# Side-chain swaps in a minibinder against a GyrI-like protein

Let's take our bearings from a phenylalanine, the second of an adjacent pair on a helix. It belonged to our target, a GyrI-like small molecule binding domain-containing protein from Paenibacillaceae, at a site that also took in strands and loops.

The target sequence: MNKKLKTSIVLYGTIKAQEQKCWEWYQYSLRLSEMMGYPFNHIGIIGDSFKSGKVTTISRTEKKLKQSLQNSEEIEGITLYSLPQEFSQAIFDFNTFMCMDKGLGSDNHIIIFTVPSESYERVKVDQYIQDMMNYMNCISGEIFEMSVLESPFFYASKLNNPSDYKSLRIIKKIEF

The starting design, a helical minibinder of 64 residues: SREEAEREFIRLARRLGVPPELTGPLFEIAAERFPEASALELIRAIAKNVEEYMEALAEYLAKQ

Predicted starting complex, target first:
Amino acid sequence: MNKKLKTSIVLYGTIKAQEQKCWEWYQYSLRLSEMMGYPFNHIGIIGDSFKSGKVTTISRTEKKLKQSLQNSEEIEGITLYSLPQEFSQAIFDFNTFMCMDKGLGSDNHIIIFTVPSESYERVKVDQYIQDMMNYMNCISGEIFEMSVLESPFFYASKLNNPSDYKSLRIIKKIEF
Amino acid sequence: SREEAEREFIRLARRLGVPPELTGPLFEIAAERFPEASALELIRAIAKNVEEYMEALAEYLAKQ
Repeated sequence: MNKKLKTSIVLYGTIKAQEQKCWEWYQYSLRLSEMMGYPFNHIGIIGDSFKSGKVTTISRTEKKLKQSLQNSEEIEGITLYSLPQEFSQAIFDFNTFMCMDKGLGSDNHIIIFTVPSESYERVKVDQYIQDMMNYMNCISGEIFEMSVLESPFFYASKLNNPSDYKSLRIIKKIEF
Repeated sequence: SREEAEREFIRLARRLGVPPELTGPLFEIAAERFPEASALELIRAIAKNVEEYMEALAEYLAKQ
């Protein structure tokens, strides 16, 4: 049985501290999702004003995010989803996914962007990577494919060995 | 406490891309197997054994 496949672009480095850069990244991500045909509809934030990490709709949360950044409050991570209308058949069955994260135990910060693999050809990869350099001091990256049965972020965060991800296919390593 | 571990697990799982309706069930499945594990240890256990947890989750959801 063929599983649905997703392709991810992960970038590692240090996320730029300026709150304006974080807000610009957020707005860029929304525009990118619209261009892909899977506009983000949900957001999860971890930070000083976002203690629970509760996922909510973007329209309900955007003003509070902007205010938190204007107050120079700490934002540890932002996750953006395009969730399907119907119940997911797998725990990682989102249409698109974008995450900026500083706090998952690694030496590096992460920005990761995931799309359905059939939509990956529409991504202008070189332009995307160049644009992300406005928001992160990048040191390395990777383009890889997985089925919806595995988490791109679990793999990207280096929680377990690559051999633990049965559907993993590394497409390209990115050097800076 | 168990309550604190669950809150931290939910925070980590949502940030890692787990849909919000699945985070509670996943915590219960993982915490039953490793009752003394930290939230991060539970996340790592899930990542190492994804197919096993997907099967357990499907079984859990079929009972709902």

That landmark was target Phe154. Every structure and binding outcome here was computed by a prediction model, and none was measured. Each variant was compared with the working design, the best one up to that point.

## 1. Lys48→Leu

Binder Lys48, on helix 3, only grazed target Asn160 and Asp164. Predicted binding by the Lys48→Leu variant trailed that of the starting design, which stayed in place. No reliable pose emerged, but leucine may have been a poor neighbour for those polar residues.

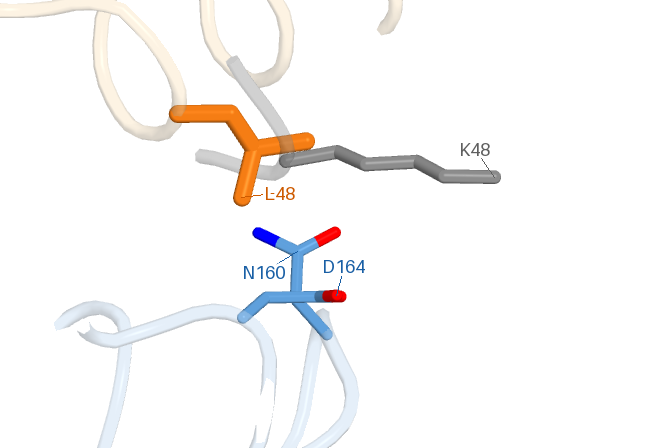
Lys48→Leu, with the old side chain gray, the new one orange, and target Asn160 and Asp164 blue. In every panel, a dashed line is a polar contact in that particular model; the discussion ignores those that don't recur across predictions.

## 2. Leu12→Glu + Ala47→Leu

Binder Leu12, on helix 1, touched target Leu104, while Ala47, on helix 3, met target Phe154. Relative to the working design, these swaps made the predicted interaction stronger, and both were carried forward. Glu12 had no steady partner, but Leu47 reached target Phe92 as well as Phe154. Fuller packing against those rings plausibly helped, although neither swap was tested alone.

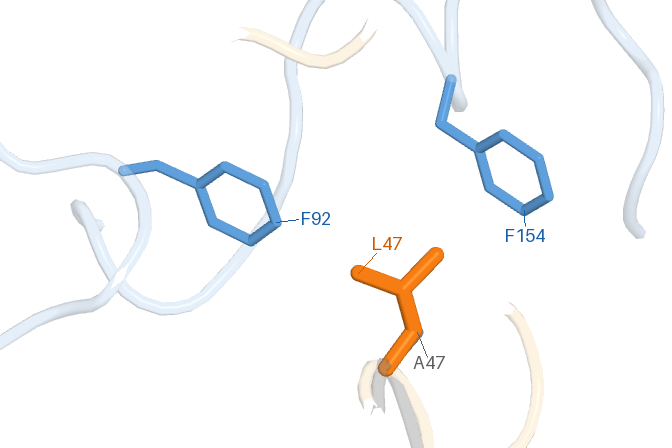
Ala47→Leu beside target Phe92 and Phe154, with the old binder laid onto the new pose.

## 3. Leu26→Phe + Lys48→Thr

On binder helix 2, Leu26 rested against target Ile91, while Lys48 on the next helix brushed target Asp164. The double swap compromised predicted affinity and was dropped. Phe26 still met Ile91, and Thr48 had no lasting contact. Either extra bulk or the loss of a positive charge near the aspartate could have been responsible.

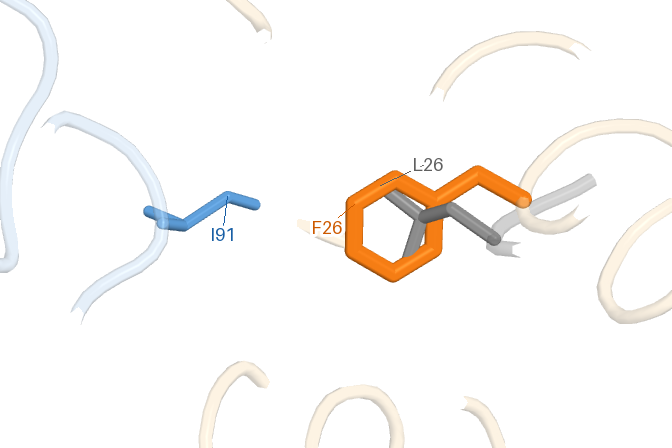
Leu26→Phe next to target Ile91.

## 4. Pro20→Val + Val50→Trp

Binder Pro20, opening helix 2, lay against target Val55 and Leu83, and Val50, on helix 4, against target Leu149. The predicted effect on binding was strongly unfavorable, so the working design stood. The variant could not be placed with confidence. Tryptophan may have overfilled a valine-sized space, or the helix may have needed proline's rigidity.

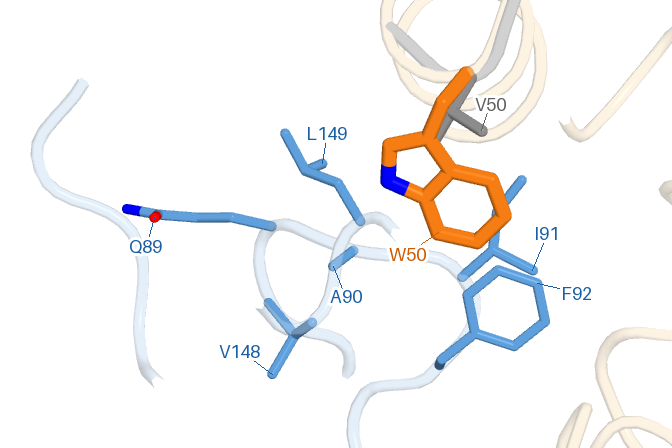
Val50→Trp laid onto the earlier design's pose, near target Ile91, Phe92 and Leu149.

## 5. Leu26→Trp

Here binder Leu26, the neighbour of target Ile91, changed alone. When introduced into this binder, Leu26→Trp severely impaired predicted binding, and leucine stayed. There was no dependable pose to inspect. Together with the phenylalanine variant, this suggested limited room for an aromatic ring.

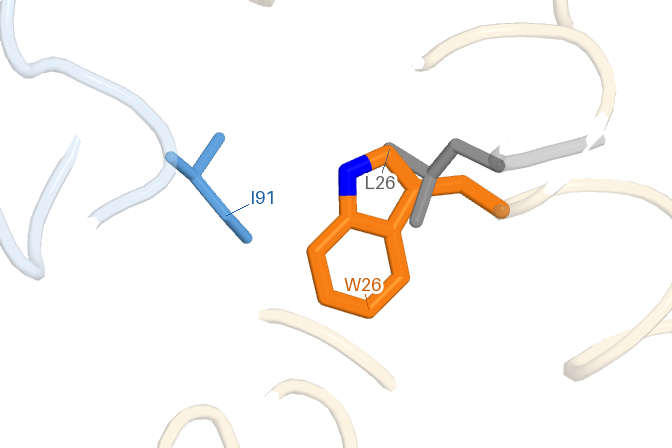
Leu26→Trp beside target Ile91.

## 6. Arg44→His + Leu47→Phe

On binder helix 3, Arg44 hydrogen-bonded to target Asn160, and Leu47 leaned on target Phe92 and Phe154. Modelled binding by this variant fell short of the working design's, and neither swap was kept. His44 touched Phe154 instead of making the hydrogen bond, while Phe47 left Phe92 and met target Glu150, Phe154, Asp164 and Tyr165. Notice that wider contact was no guarantee: acidic neighbours may have offered the ring little.

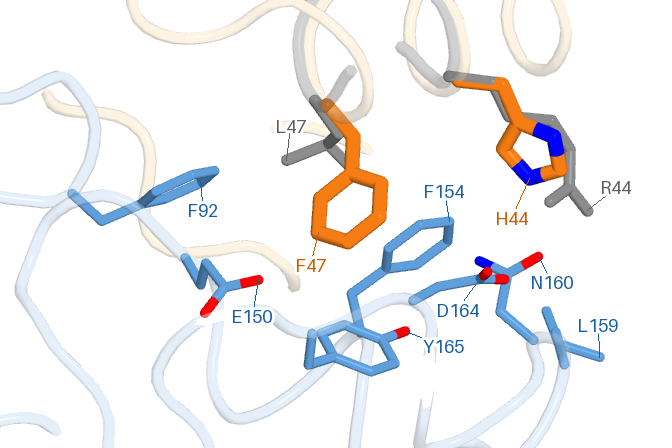
Arg44→His + Leu47→Phe among target Phe92, Phe154, Asn160 and Tyr165.

## 7. Ile10→Glu + Ala13→Pro

Back on binder helix 1, Ile10 contacted target Lys54, and Ala13 skimmed target Tyr81. Relative to the working design, the pair made the computed interaction far weaker and was set aside. No trustworthy pose resulted. Proline lacks the backbone NH that a helix uses for hydrogen bonding, making it a natural suspect, though the glutamate could have contributed.

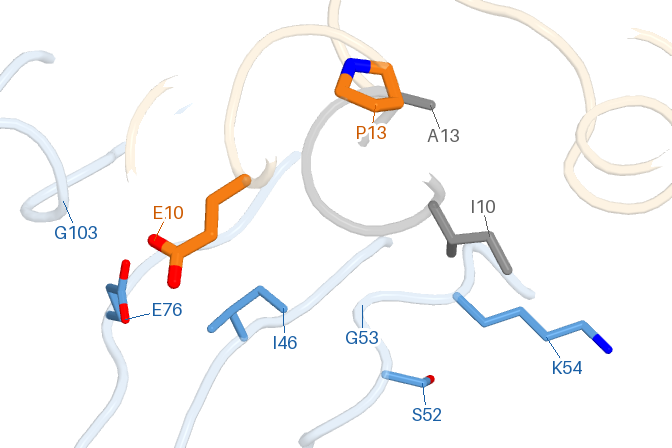
Ile10→Glu + Ala13→Pro laid onto the earlier design's pose, near target Ile46, Lys54 and Glu76.

## 8. Arg15→Ala + Leu47→Ala

Binder Arg15, on helix 1, formed salt bridges with target Glu76 and Asp101 and touched target Phe153. Binder Leu47 sat against target Phe92 and Phe154. The alanine swaps sharply reduced predicted affinity and were discarded. The model found no convincing pose, perhaps because charge pairing and hydrophobic packing had been stripped away together.

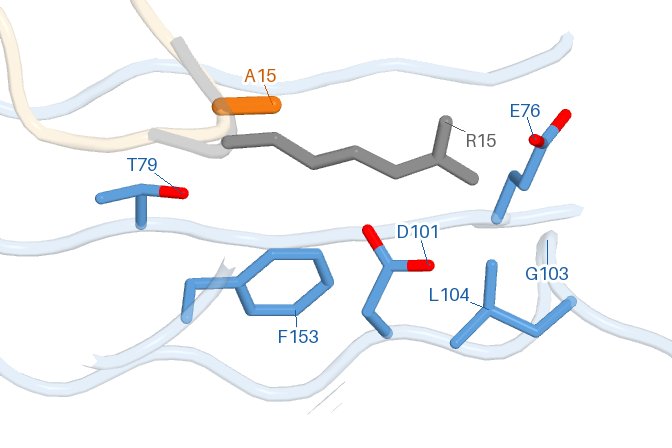
Arg15→Ala laid onto the earlier design's pose, near target Glu76, Asp101 and Phe153.

## 9. Arg15→Glu

What about changing only binder Arg15, the partner of target Glu76 and Asp101? The computed effect of Arg15→Glu on binding was highly unfavorable, and arginine remained. The pose was uncertain, but the chemistry offered a likely reason: a negative side chain would be repelled by the carboxylates that arginine had attracted.

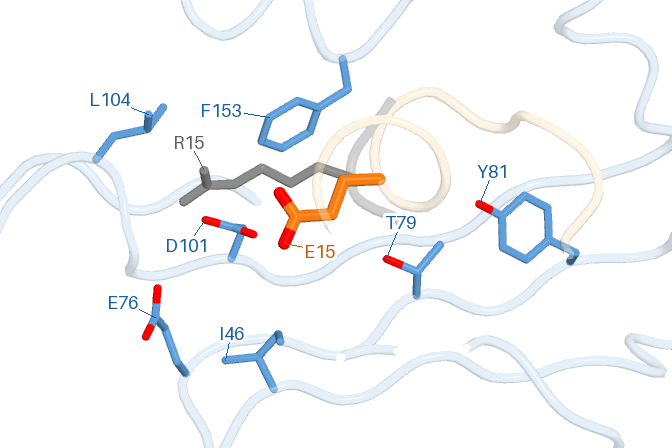
Arg15→Glu laid onto the earlier design's pose, with target Glu76, Asp101 and Phe153.

## 10. Tyr53→Met

Binder Tyr53, on helix 4, made only glancing contact with target Ile91. Once introduced, Tyr53→Met impaired predicted binding, so tyrosine was retained. Met53 held no steady contact, and binder Arg14 traded target Val55 for Thr79. These small shifts did not clearly explain the result.

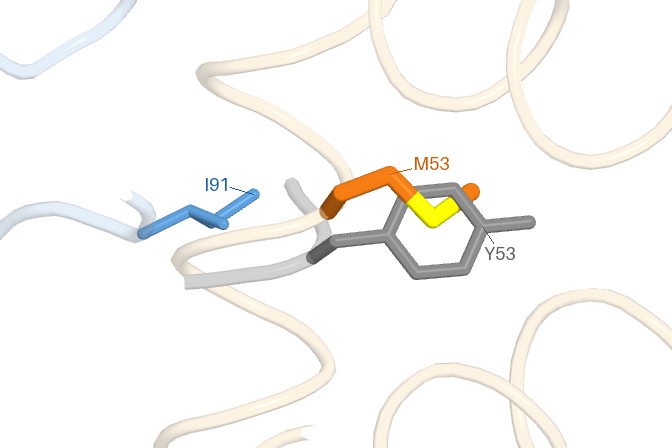
Tyr53→Met near target Ile91.

## 11. Arg14→Lys + Arg44→Asp

Binder Arg14, on helix 1, stretched across target Gly44, Ile45, Ile46, Gly53 and Val55, with hydrogen bonds to Thr79 and Tyr81 and a salt bridge to Asp101. Binder Arg44 hydrogen-bonded to target Asn160. Predicted binding by this variant lagged far behind that of the working design, which was kept. Without a reliable pose we could only infer: lysine may have fitted less well, or aspartate may have been repelled by target Asp164.

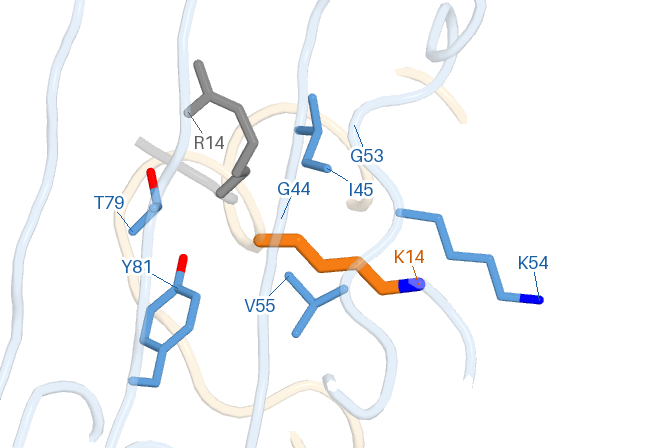
Arg14→Lys among target Gly44, Ile45, Val55, Thr79 and Tyr81.

## 12. Leu16→Gly

At the end of binder helix 1, Leu16 touched target Phe154 and made a backbone hydrogen bond to target Ser151. Relative to the working design, Leu16→Gly made the predicted interaction far stronger, and it was carried forward. The hydrogen bond survived, and among nearby shifts, binder Arg15 gained contact with target Ile46 and Leu104. Glycine may have relieved crowding or eased the turn out of the helix.

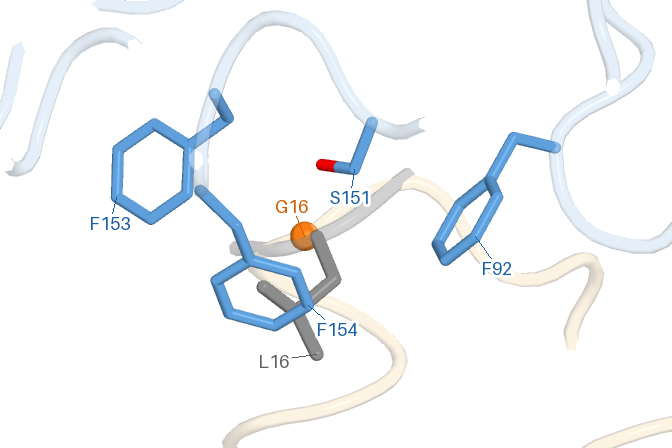
Leu16→Gly beside target Phe92, Ser151, Phe153 and Phe154.

## 13. Gly17→Ser + Glu21→Met

In the adjoining binder loop, Gly17 lightly brushed target Tyr81, Ile91, Phe92, Phe94 and Phe97. Binder Glu21, on helix 2, had no steady partner. These swaps badly compromised expected affinity and were not kept. Ser17 pressed against Phe94 and Phe97, while Met21 remained unengaged. That pointed to a hydroxyl poorly accommodated among aromatic rings, without isolating it as the cause.

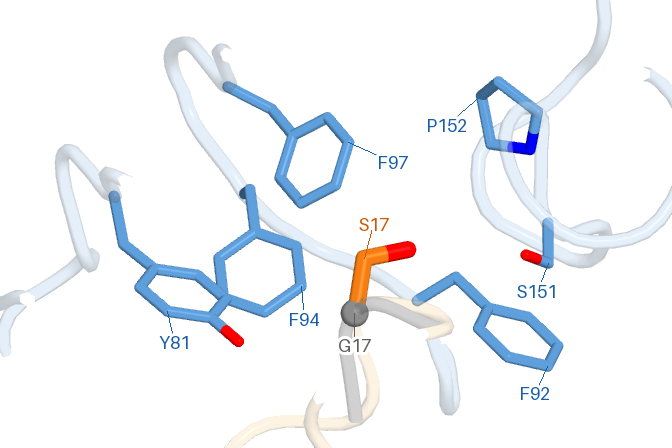
Gly17→Ser among target Tyr81, Phe92, Phe94 and Phe97.

## 14. Arg15→Met + Arg44→His

Binder Arg15 still paired with target Glu76 and Asp101, and binder Arg44 engaged target Leu159 and Asn160. The modelled effect on binding was very unfavorable, leaving the working design unchanged. His44 preserved its predecessor's contacts, whereas Met15 kept only target Ile46. The lost salt bridges were the likelier cause, in line with the alanine and glutamate variants.

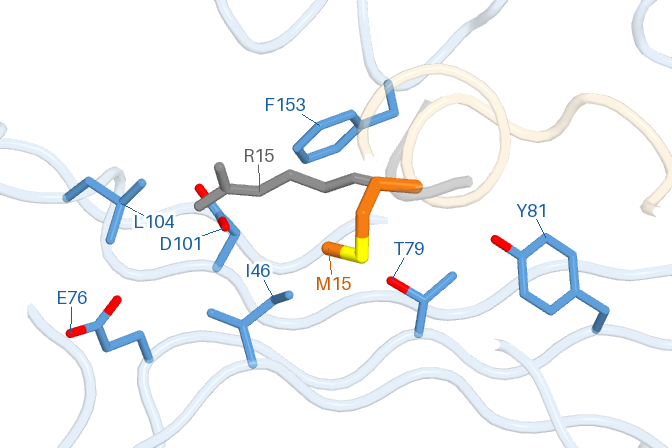
Arg15→Met with target Ile46, Glu76 and Asp101.

## 15. Arg14→Phe + Gly17→Tyr

By now binder Arg14 touched target Val55 and hydrogen-bonded through its backbone to target Tyr81, while binder Gly17 skirted the target's aromatic cluster. When introduced together, these swaps greatly impaired predicted binding and were rejected. No pose was convincing. If serine had been cramped at position 17, tyrosine would have been more so, although Phe14 might also have interfered.

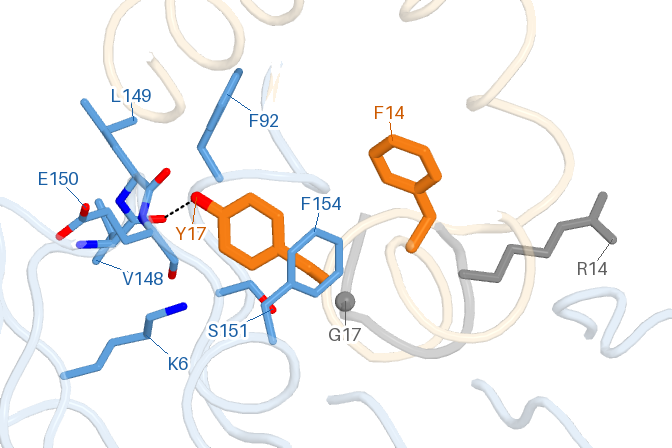
Arg14→Phe + Gly17→Tyr, with target Phe92, Leu149, Ser151 and Phe154.

## 16. Arg14→Met + Pro19→Arg

Binder Arg14 had those same partners, and Pro19, in the binder loop, grazed target Ile91 and Asp93. Predicted binding by this variant surpassed that of the working design, and both swaps were adopted. Met14 kept the backbone bond and nestled against target Gly44, Ile45, Ile46, Gly53, Val55 and Thr79, a mostly nonpolar patch suited to its flexible chain. Arg19 met target Phe87, formed a salt bridge with Asp93, and made a backbone-to-backbone hydrogen bond with Ile91. Either swap, or both, could have supplied the gain.

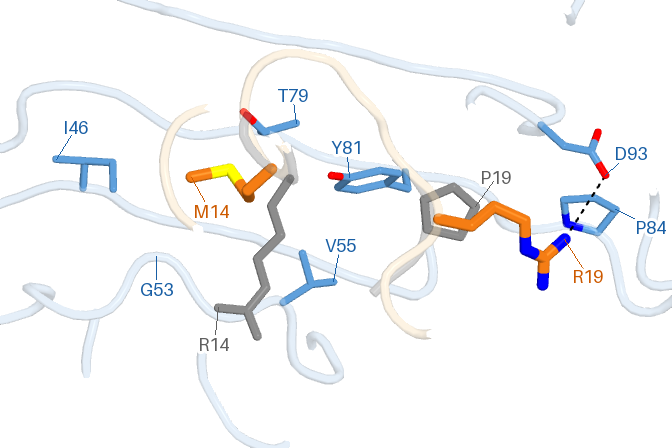
Arg14→Met + Pro19→Arg among target Ile46, Val55, Tyr81 and Asp93.

## 17. Glu12→Asp + Glu21→Asp

Binder Glu12 just reached target Phe154, and binder Glu21 now lay against target Phe87. Shortening both acids made the predicted interaction neither appreciably stronger nor weaker, so the glutamates stayed. Asp12 skimmed target Leu104 and Phe154, and Asp21 still met Phe87. Binder Arg19 gained target Ser88 but lost its salt bridge, hinting that this bridge was dispensable.

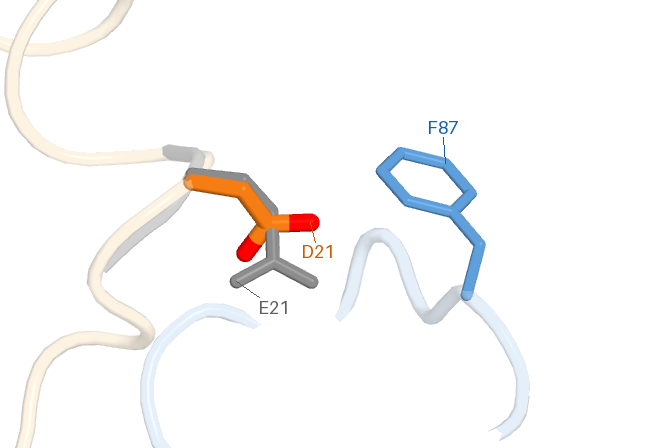
Glu21→Asp beside target Phe87.

## What this target wanted

The best design overall was variant 16, predicted to bind far better than the start. It carried Leu12→Glu + Arg14→Met + Leu16→Gly + Pro19→Arg + Ala47→Leu.

Its sequence: SREEAEREFIREAMRGGVRPELTGPLFEIAAERFPEASALELIRAILKNVEEYMEALAEYLAKQ

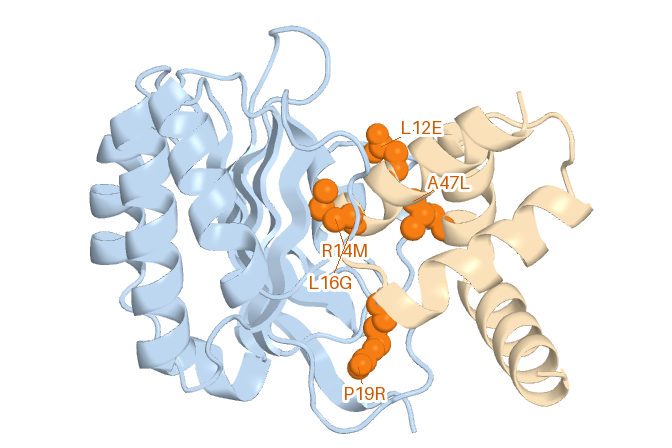
The final complex, with the target pale blue, the binder pale orange, and side chains that differ from the start as orange spheres.

So what should you take home? The predictions favored arginine at binder position 15, facing target Glu76 and Asp101, followed by a compact turn. Glycine at 16 was the one improvement traced to a single swap, and glycine also appeared preferable at 17.

Around that centre, they favored aliphatic or flexible nonpolar side chains: binder Met14 against target Ile46 and Val55, binder Leu26 against target Ile91, and binder Leu47 against target Phe92 and our landmark, Phe154. Binder Arg19, Arg44 and Lys48 added polar links to target Asp93, Asn160 and Asp164, respectively. Much of that evidence came from paired swaps, so individual contributions remained uncertain.

The predictions argued against losing the positive charge at binder positions 15 or 48, putting rings at 26, or trading Tyr53 for methionine. More tentatively, they discouraged aromatic bulk at 17, 47 and 50, and proline within helix 1.